The binder covers a patch of the target, a DUF2190 family protein, where threonine-rich strands lie among loops built largely from small residues. The patch offers exposed backbone for hydrogen bonding, along with some acidic and aromatic side chains.

The target sequence is MATLTVQQTSLTGLNPAFGAAAAGGDEFVNSGKAVLYVKNGSAGAVTVTVNSQTACNYGFDHDAEVSVPASGERVIGPFPKSRFDDAAGKVQVTYSGVTSVTVAVLEVA

The starting design, a helical minibinder of 64 residues, is MSELARRLLEYLLRGMRYRGMSKNKARMVMREFAEQAKSPADADDVNAAYHDAMREYREWRRSQ

The two are predicted to dock like this:
Amino acid sequence: MATLTVQQTSLTGLNPAFGAAAAGGDEFVNSGKAVLYVKNGSAGAVTVTVNSQTACNYGFDHDAEVSVPASGERVIGPFPKSRFDDAAGKVQVTYSGVTSVTVAVLEVA
Amino acid sequence: MSELARRLLEYLLRGMRYRGMSKNKARMVMREFAEQAKSPADADDVNAAYHDAMREYREWRRSQ
Repeated sequence: MATLTVQQTSLTGLNPAFGAAAAGGDEFVNSGKAVLYVKNGSAGAVTVTVNSQTACNYGFDHDAEVSVPASGERVIGPFPKSRFDDAAGKVQVTYSGVTSVTVAVLEVA
Repeated sequence: MSELARRLLEYLLRGMRYRGMSKNKARMVMREFAEQAKSPADADDVNAAYHDAMREYREWRRSQ
């Protein structure tokens, strides 16, 4: 598990730094404006799950689940703080597989 | 499926179905198992087992 750096966009153009998706998941500090960029270099689809911290009462605990196709990519978010922040103000992310999966967290400055 | 991932799947399903394991606890258990993975393939199996367990638990709950 790794805490991902939130990378700010700018008028000079951000070149995002991608890191390997961690087995056991990743987390990031969430301002409410962060998005998760996922690149799947593997041969099979990978499901990315962004954990909802909303209580599981009455069926309202709704993780965001996104299938990223083989050789594909997705940008996921933004993540409303009330739905996705844990007690430390971080968002928790898991992956159905991590081989050849890279990720970056971005936000508009 | 690796032996580690098979153990995780069984442990999570028992915990969530019958012992009150929360989703947050299940995720922490998955992280502990992922730390024990000895190869990239075993790590993928652990992550896949966790996702399979969550899917199977949701289906089981709907059938109750």

Structures and outcomes alike come from computational prediction, and none has been confirmed by experiment.

At the start, the binder's second helix sets Lys23 against target Asp61 and Asp63, while Arg27, Met30, Arg31 and Ala34 lie across target Gln92, Thr94, Gly24 and Ala23. From the third helix, binder Asp44, Asn47, Ala48 and His51 hydrogen-bond along the target segment from Thr94 to Thr99, and binder Arg58 pairs with target Glu65. Each variant is built on the best design so far, which I call the template, and is compared with it. Mutations always refer to the binder.

For M30F, the model predicts improved binding to the target. Met30, in the binder's second helix, rests against target Gly24 and Thr94, and the phenylalanine keeps those partners, although binder Arg27 loses its contact with Thr94. Glycine leaves its backbone uncovered, and a flat, rigid ring plausibly covers such a surface better than a flexible methionine. Phe30 goes into the template.

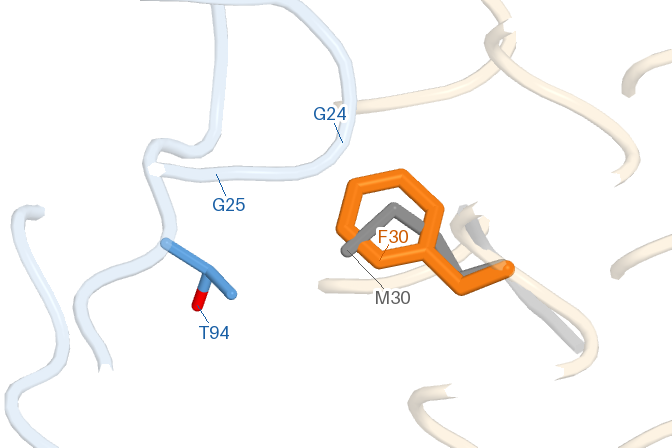
M30F beside target Gly24, Gly25 and Thr94, with the old side chain in gray, the new one in orange and the target's residues in blue. Throughout, dashed lines are the polar contacts of just the one model drawn; some don't hold up in repeat predictions, and the text doesn't count them.

A48I is a probable impairment, and a large one. Binder Ala48 sits close enough to target Ser96 for a hydrogen bond between their backbones, whereas isoleucine only grazes that residue. Binder Asp44 also loses part of its hold on target Thr99, and binder Asn47 its bond to target Gly24. I suspect the branched side chain wedges the third helix away from the loop. Alanine stays.

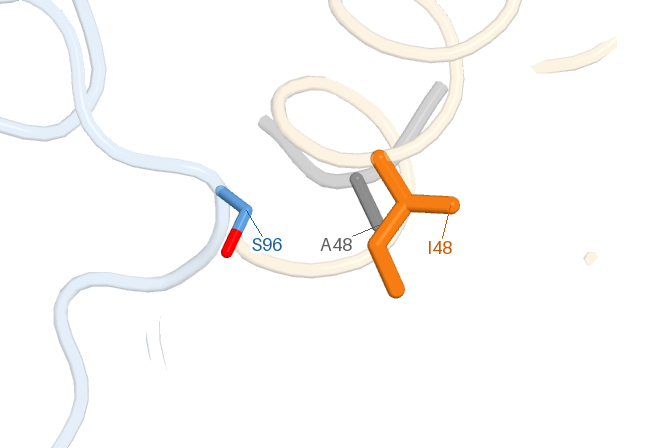
A48I next to target Ser96.

With P40D, predicted affinity worsens. Proline and aspartate alike only brush target Thr99 from the binder's third helix. The differences appear farther along, where binder Asn47 shifts its hydrogen bond from target Gly24 to Ala23 and binder Met54 comes off target Phe60. The proline may help set how the helix lies, and the template keeps it.

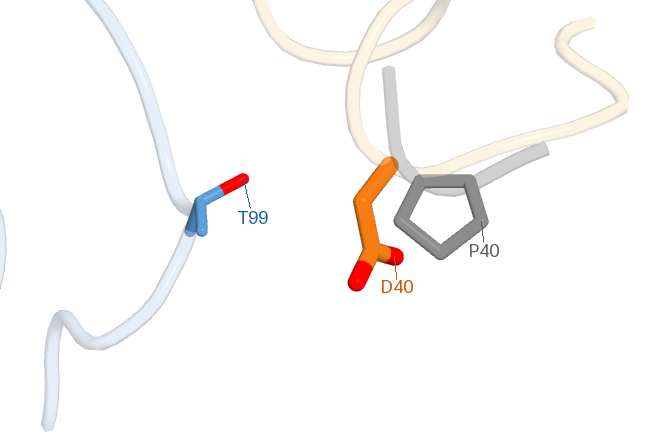
P40D with target Thr99 nearby.

In this binder, R31H with N47K is expected to reduce binding sharply. In the template, Arg31 leans on target Met1, while Asn47 hydrogen-bonds to the backbone of target Gly24 and Tyr95 and touches Ser96. The variant cannot be placed reliably, so its contacts are unknown. Lysine seems a poor substitute for a short amide that both donates and accepts hydrogen bonds, but either mutation could be responsible, and neither is kept.

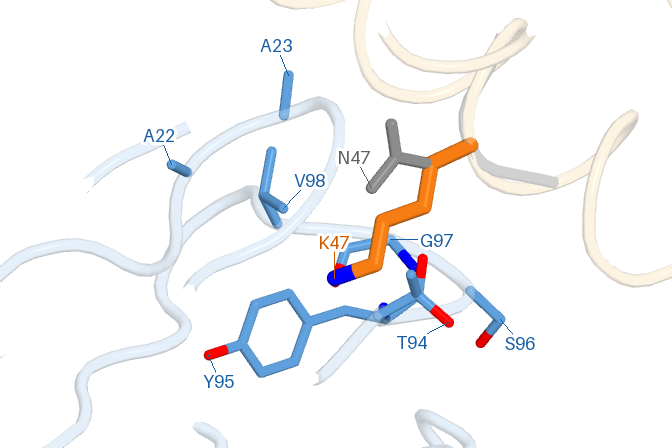
N47K, with the variant laid onto the template's pose, among target Ala22, Ala23 and Thr94 through Val98.

The model's answer for P40Y with H51R is severely impaired binding. Binder Pro40 hardly reaches the target, while His51 fits against target Thr47 and Ser96, and no trustworthy arrangement emerges once both are replaced. Arginine may be too long for that space, or losing the proline may disturb the helix. The pair does not separate these possibilities, and the template stands.

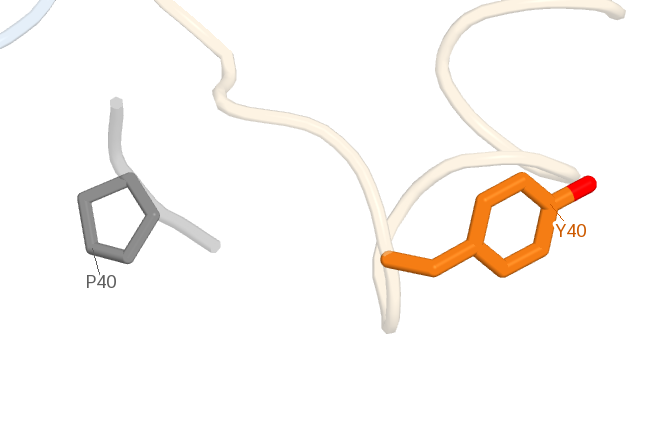
P40Y, with the variant laid onto the template's pose and no target residue close enough to draw.

N47D alone is, by the prediction, a major impairment. The template's Asn47 bridges the backbone of target Gly24 and Tyr95, but with aspartate the model finds no convincing complex. Aspartate has nearly the same shape, yet it carries a charge and its side chain cannot donate a hydrogen bond. I infer that this site needs a donor for the target's backbone carbonyls. Asparagine remains.

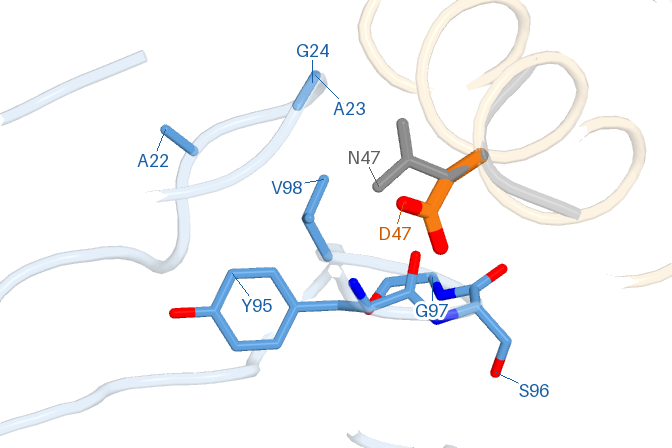
N47D superposed on the template's pose, with target Ala22 through Gly24 and Tyr95 through Val98.

On making K23Y, computed affinity falls steeply. Binder Lys23 forms a salt bridge with target Asp63, hydrogen-bonds to the backbone of Ser52 and lies along Phe60. Tyrosine trades all of this for a contact with target Asp61. A neutral ring presumably cannot replace a flexible, positively charged side chain in this acidic corner, so the lysine is retained.

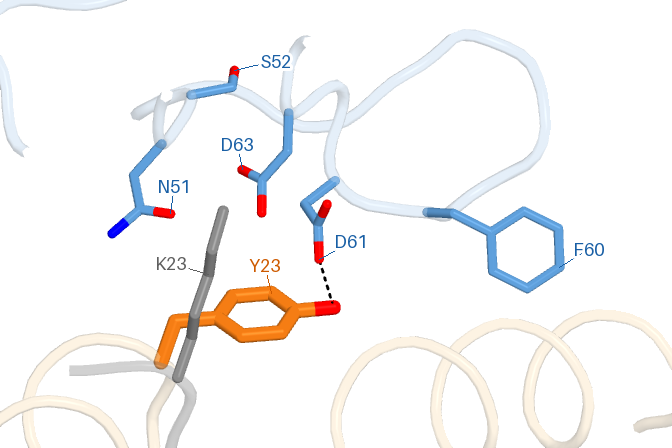
K23Y amid target Asn51, Ser52, Phe60, Asp61 and Asp63.

Here D44H greatly reduces modelled binding. Binder Asp44 sits against target Gly97 and hydrogen-bonds to the backbone of Val98 and Thr99, as well as to the Thr99 side chain. With histidine, the binder's position becomes uncertain. A compact carboxylate is well suited to gathering backbone amides and a hydroxyl, which a bulkier imidazole probably cannot do. The mutation is dropped.

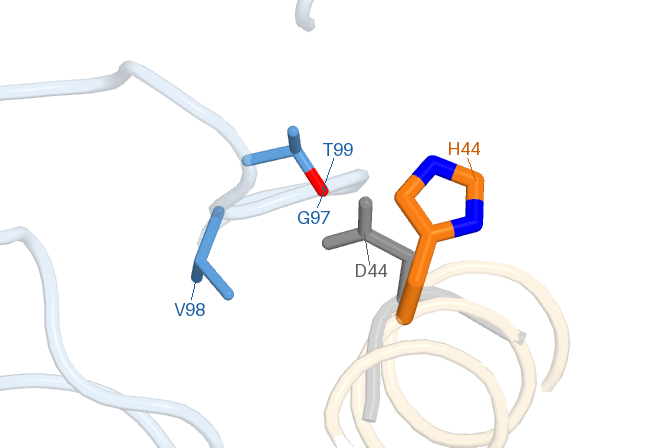
D44H at the target loop of Gly97, Val98 and Thr99.

For R31L with H51Q, the model returns much weaker binding. The template has Arg31 on target Met1 and His51 on target Thr47 and Ser96, and the variant gives no dependable structure to compare. Leucine removes a long, charged side chain and glutamine replaces a ring with a flexible amide, but I cannot apportion the damage between them. Neither is carried forward.

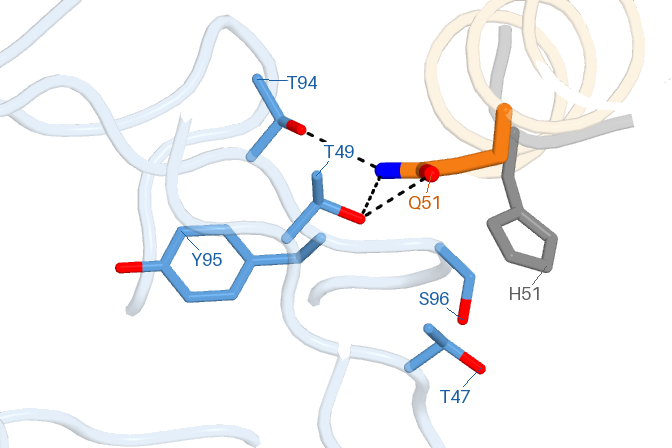
H51Q facing target Thr47, Thr49, Thr94, Tyr95 and Ser96.

D44F with M54I is a probable heavy loss. The variant has no well-defined position on the target. Phenylalanine cannot supply the side-chain hydrogen bonds that binder Asp44 makes to target Val98 and Thr99, which fits the result with histidine. Isoleucine may also disturb the contact between binder Met54 and target Phe60, though its share is unknown. The template is unchanged.

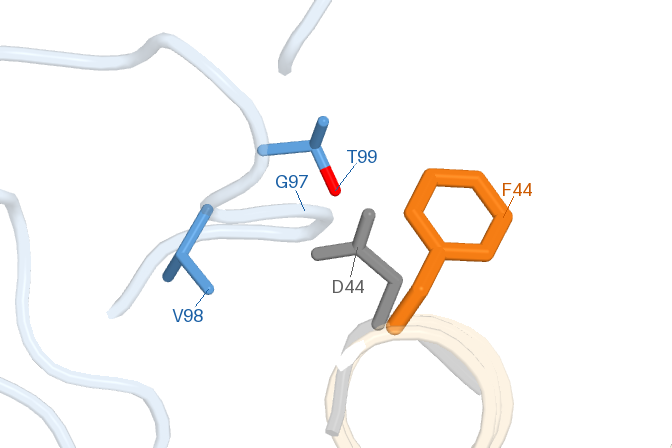
D44F alongside target Gly97, Val98 and Thr99.

With R31M, predicted affinity is far worse. Methionine lies against target Met1 just as the binder's arginine does, so the contacts do not explain the loss. Arginine's charge or hydrogen bonding may matter, since in the starting design it bonds to target Gly24 and Gln92, but that is conjecture. Arg31 stays.

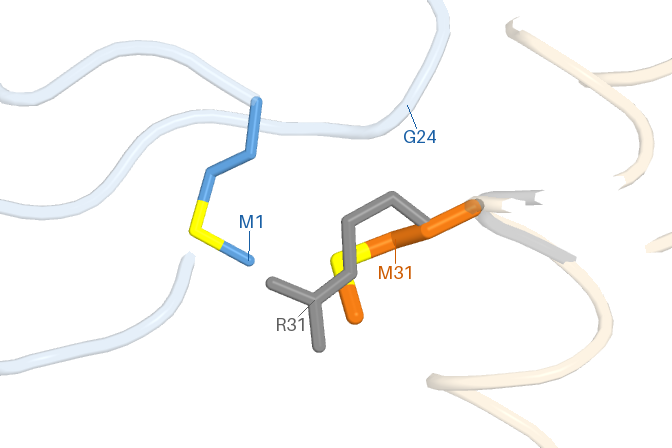
R31M near target Met1 and Gly24.

In this binder, R31Y is computed to cut binding drastically. Where the template holds Arg31 against target Met1, the variant cannot be positioned with any assurance. An aromatic side chain thus fares badly here, as methionine does, suggesting that bulk alone is insufficient and that losing Arg31 may have hurt the earlier histidine and leucine variants too. Tyrosine is not adopted.

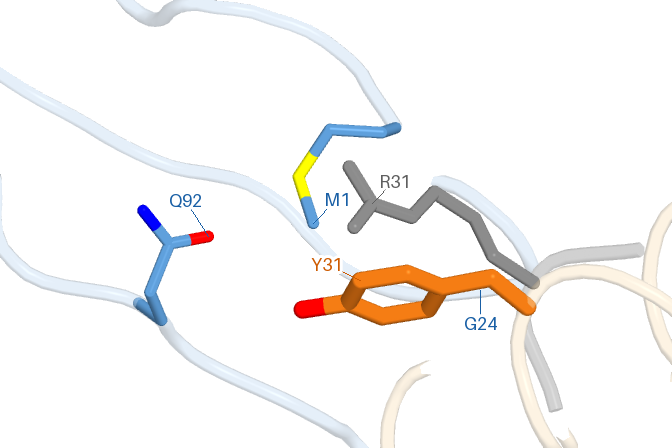
R31Y with target Met1, Gly24 and Gln92.

The prediction for F30P with R61P is badly impaired binding. Binder Phe30 covers target Gly24 and Thr94, and binder Arg61 hydrogen-bonds to the backbone of target Tyr58. No credible complex is found for the variant. Besides removing these side chains, it puts proline, which lacks a backbone amide hydrogen, into both interface helices and may distort them. Both mutations are discarded.

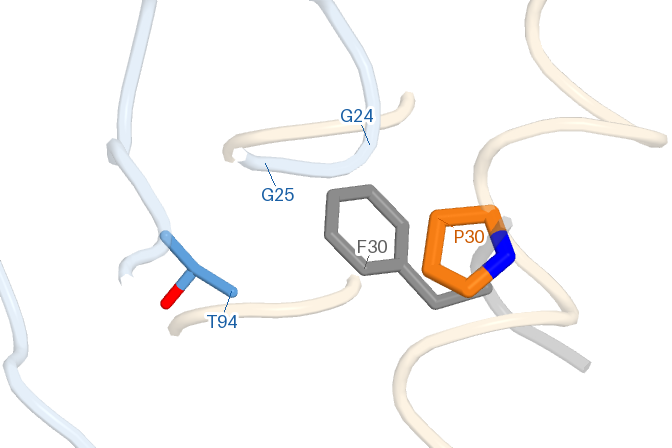
F30P opposite target Gly24, Gly25 and Thr94.

H51T with M54L is a probable improvement in the model. Binder Thr51 keeps the histidine's contacts with target Thr47 and Ser96, and Leu54 keeps the methionine's contact with target Phe60. Around them, binder Asn47 now touches target Ala23 but loses its bond to Gly24, binder Arg58 reaches target Asp61, and binder Asp44 lies less snugly on target Thr99. The more compact side chains may seat the third helix better, though neither can be credited separately. Both enter the template.

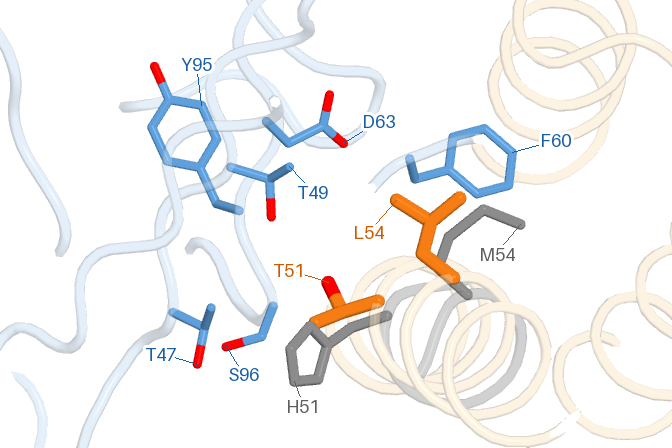
H51T and M54L with target Thr47, Thr49, Phe60, Asp63, Tyr95 and Ser96.

With R27F and R61D together, expected affinity declines. Binder Arg27 rests on target Gln92, whereas the phenylalanine moves to Thr94. Binder Arg61 lies against target Tyr58, and its replacement brings a negative charge close to the target's own Asp61. That repulsion is a plausible cause, although Phe27 may contribute. Binder Arg58 gains a contact with target Phe60, but the pair is left behind.

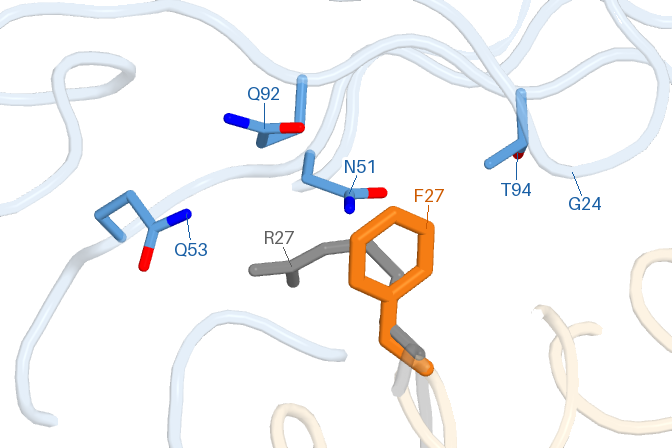
R27F among target Gly24, Asn51, Gln53, Gln92 and Thr94.

N24S does not appreciably alter predicted binding. Binder Asn24 only skims target Asn51 and Gln53, and serine makes no lasting contact. Binder Arg27 gains a hydrogen bond to target Asn51, while binder Asn47 and Arg58 slip off target Ala23 and Asp61, respectively. These shifts seem to cancel, and the template keeps its asparagine.

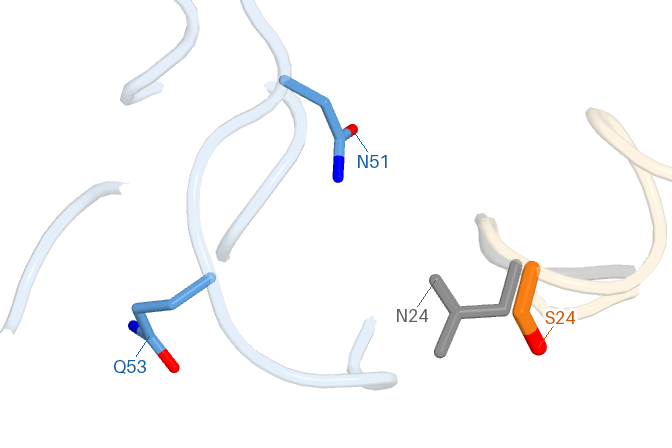
N24S beside target Asn51 and Gln53.

For M16F, the model gives improved binding. Met16 reaches from the binder's first helix to target Phe60, and phenylalanine makes that a contact between aromatic rings, probably a firmer fit. Binder Asn24 gains a hydrogen bond to target Gln53, and binder Asn47 recovers its bond to target Gly24 while leaving Ala23. Binder Arg58 loses its contact with target Asp61. Phe16 is carried forward.

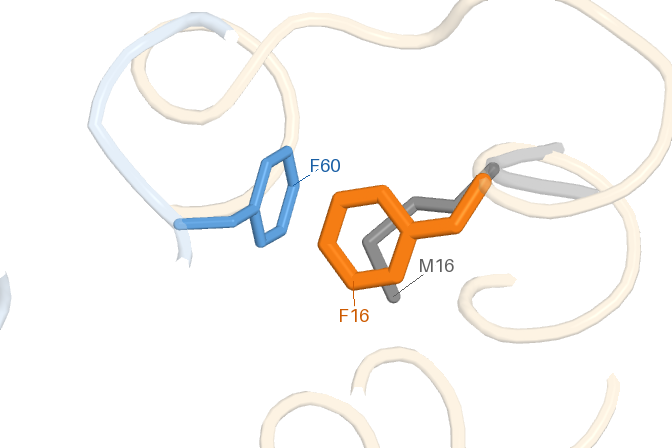
M16F next to target Phe60.

The best design overall combines M16F, M30F, H51T and M54L. Its interface is modelled with confidence, and it is predicted to bind far better than the starting design.

Its sequence is MSELARRLLEYLLRGFRYRGMSKNKARMVFREFAEQAKSPADADDVNAAYTDALREYREWRRSQ

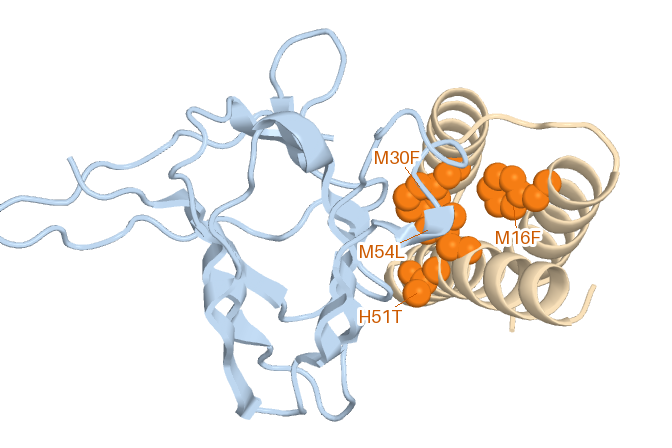
The whole final complex, with the target in pale blue, the binder in pale orange and the side chains that differ from the start as orange spheres.

What the predictions favor against this target is precise polar anchoring combined with well-fitted packing. The binder does best with aspartate at position 44 for the target's Gly97 to Thr99 loop, asparagine at 47 for the backbone of target Gly24 and Tyr95, and a small residue at 48 that lets the helix approach target Ser96. Lysine at 23 suits target Asp63, and in the final model binder Arg58 pairs with target Glu65, and binder Arg61 and Arg62 with target Asp61. Binder Arg31 and Pro40 are also preferred, for less obvious reasons, while position 24 tolerates serine.

For packing, the predictions favor phenylalanine at binder position 30, over target Gly24 and Thr94, and at 16, where it joins binder Leu54 and Tyr57 around target Phe60. Threonine at 51 and leucine at 54 are supported as a pair. Every mutation that is kept reshapes an existing contact while preserving its partners. The things to avoid, on these predictions, are bulk at 44 or 48, a charge at 47 and the loss of Lys23 or Arg31, and, less certainly because they come from paired mutations, proline within the interface helices and an acidic side chain near the target's Asp61.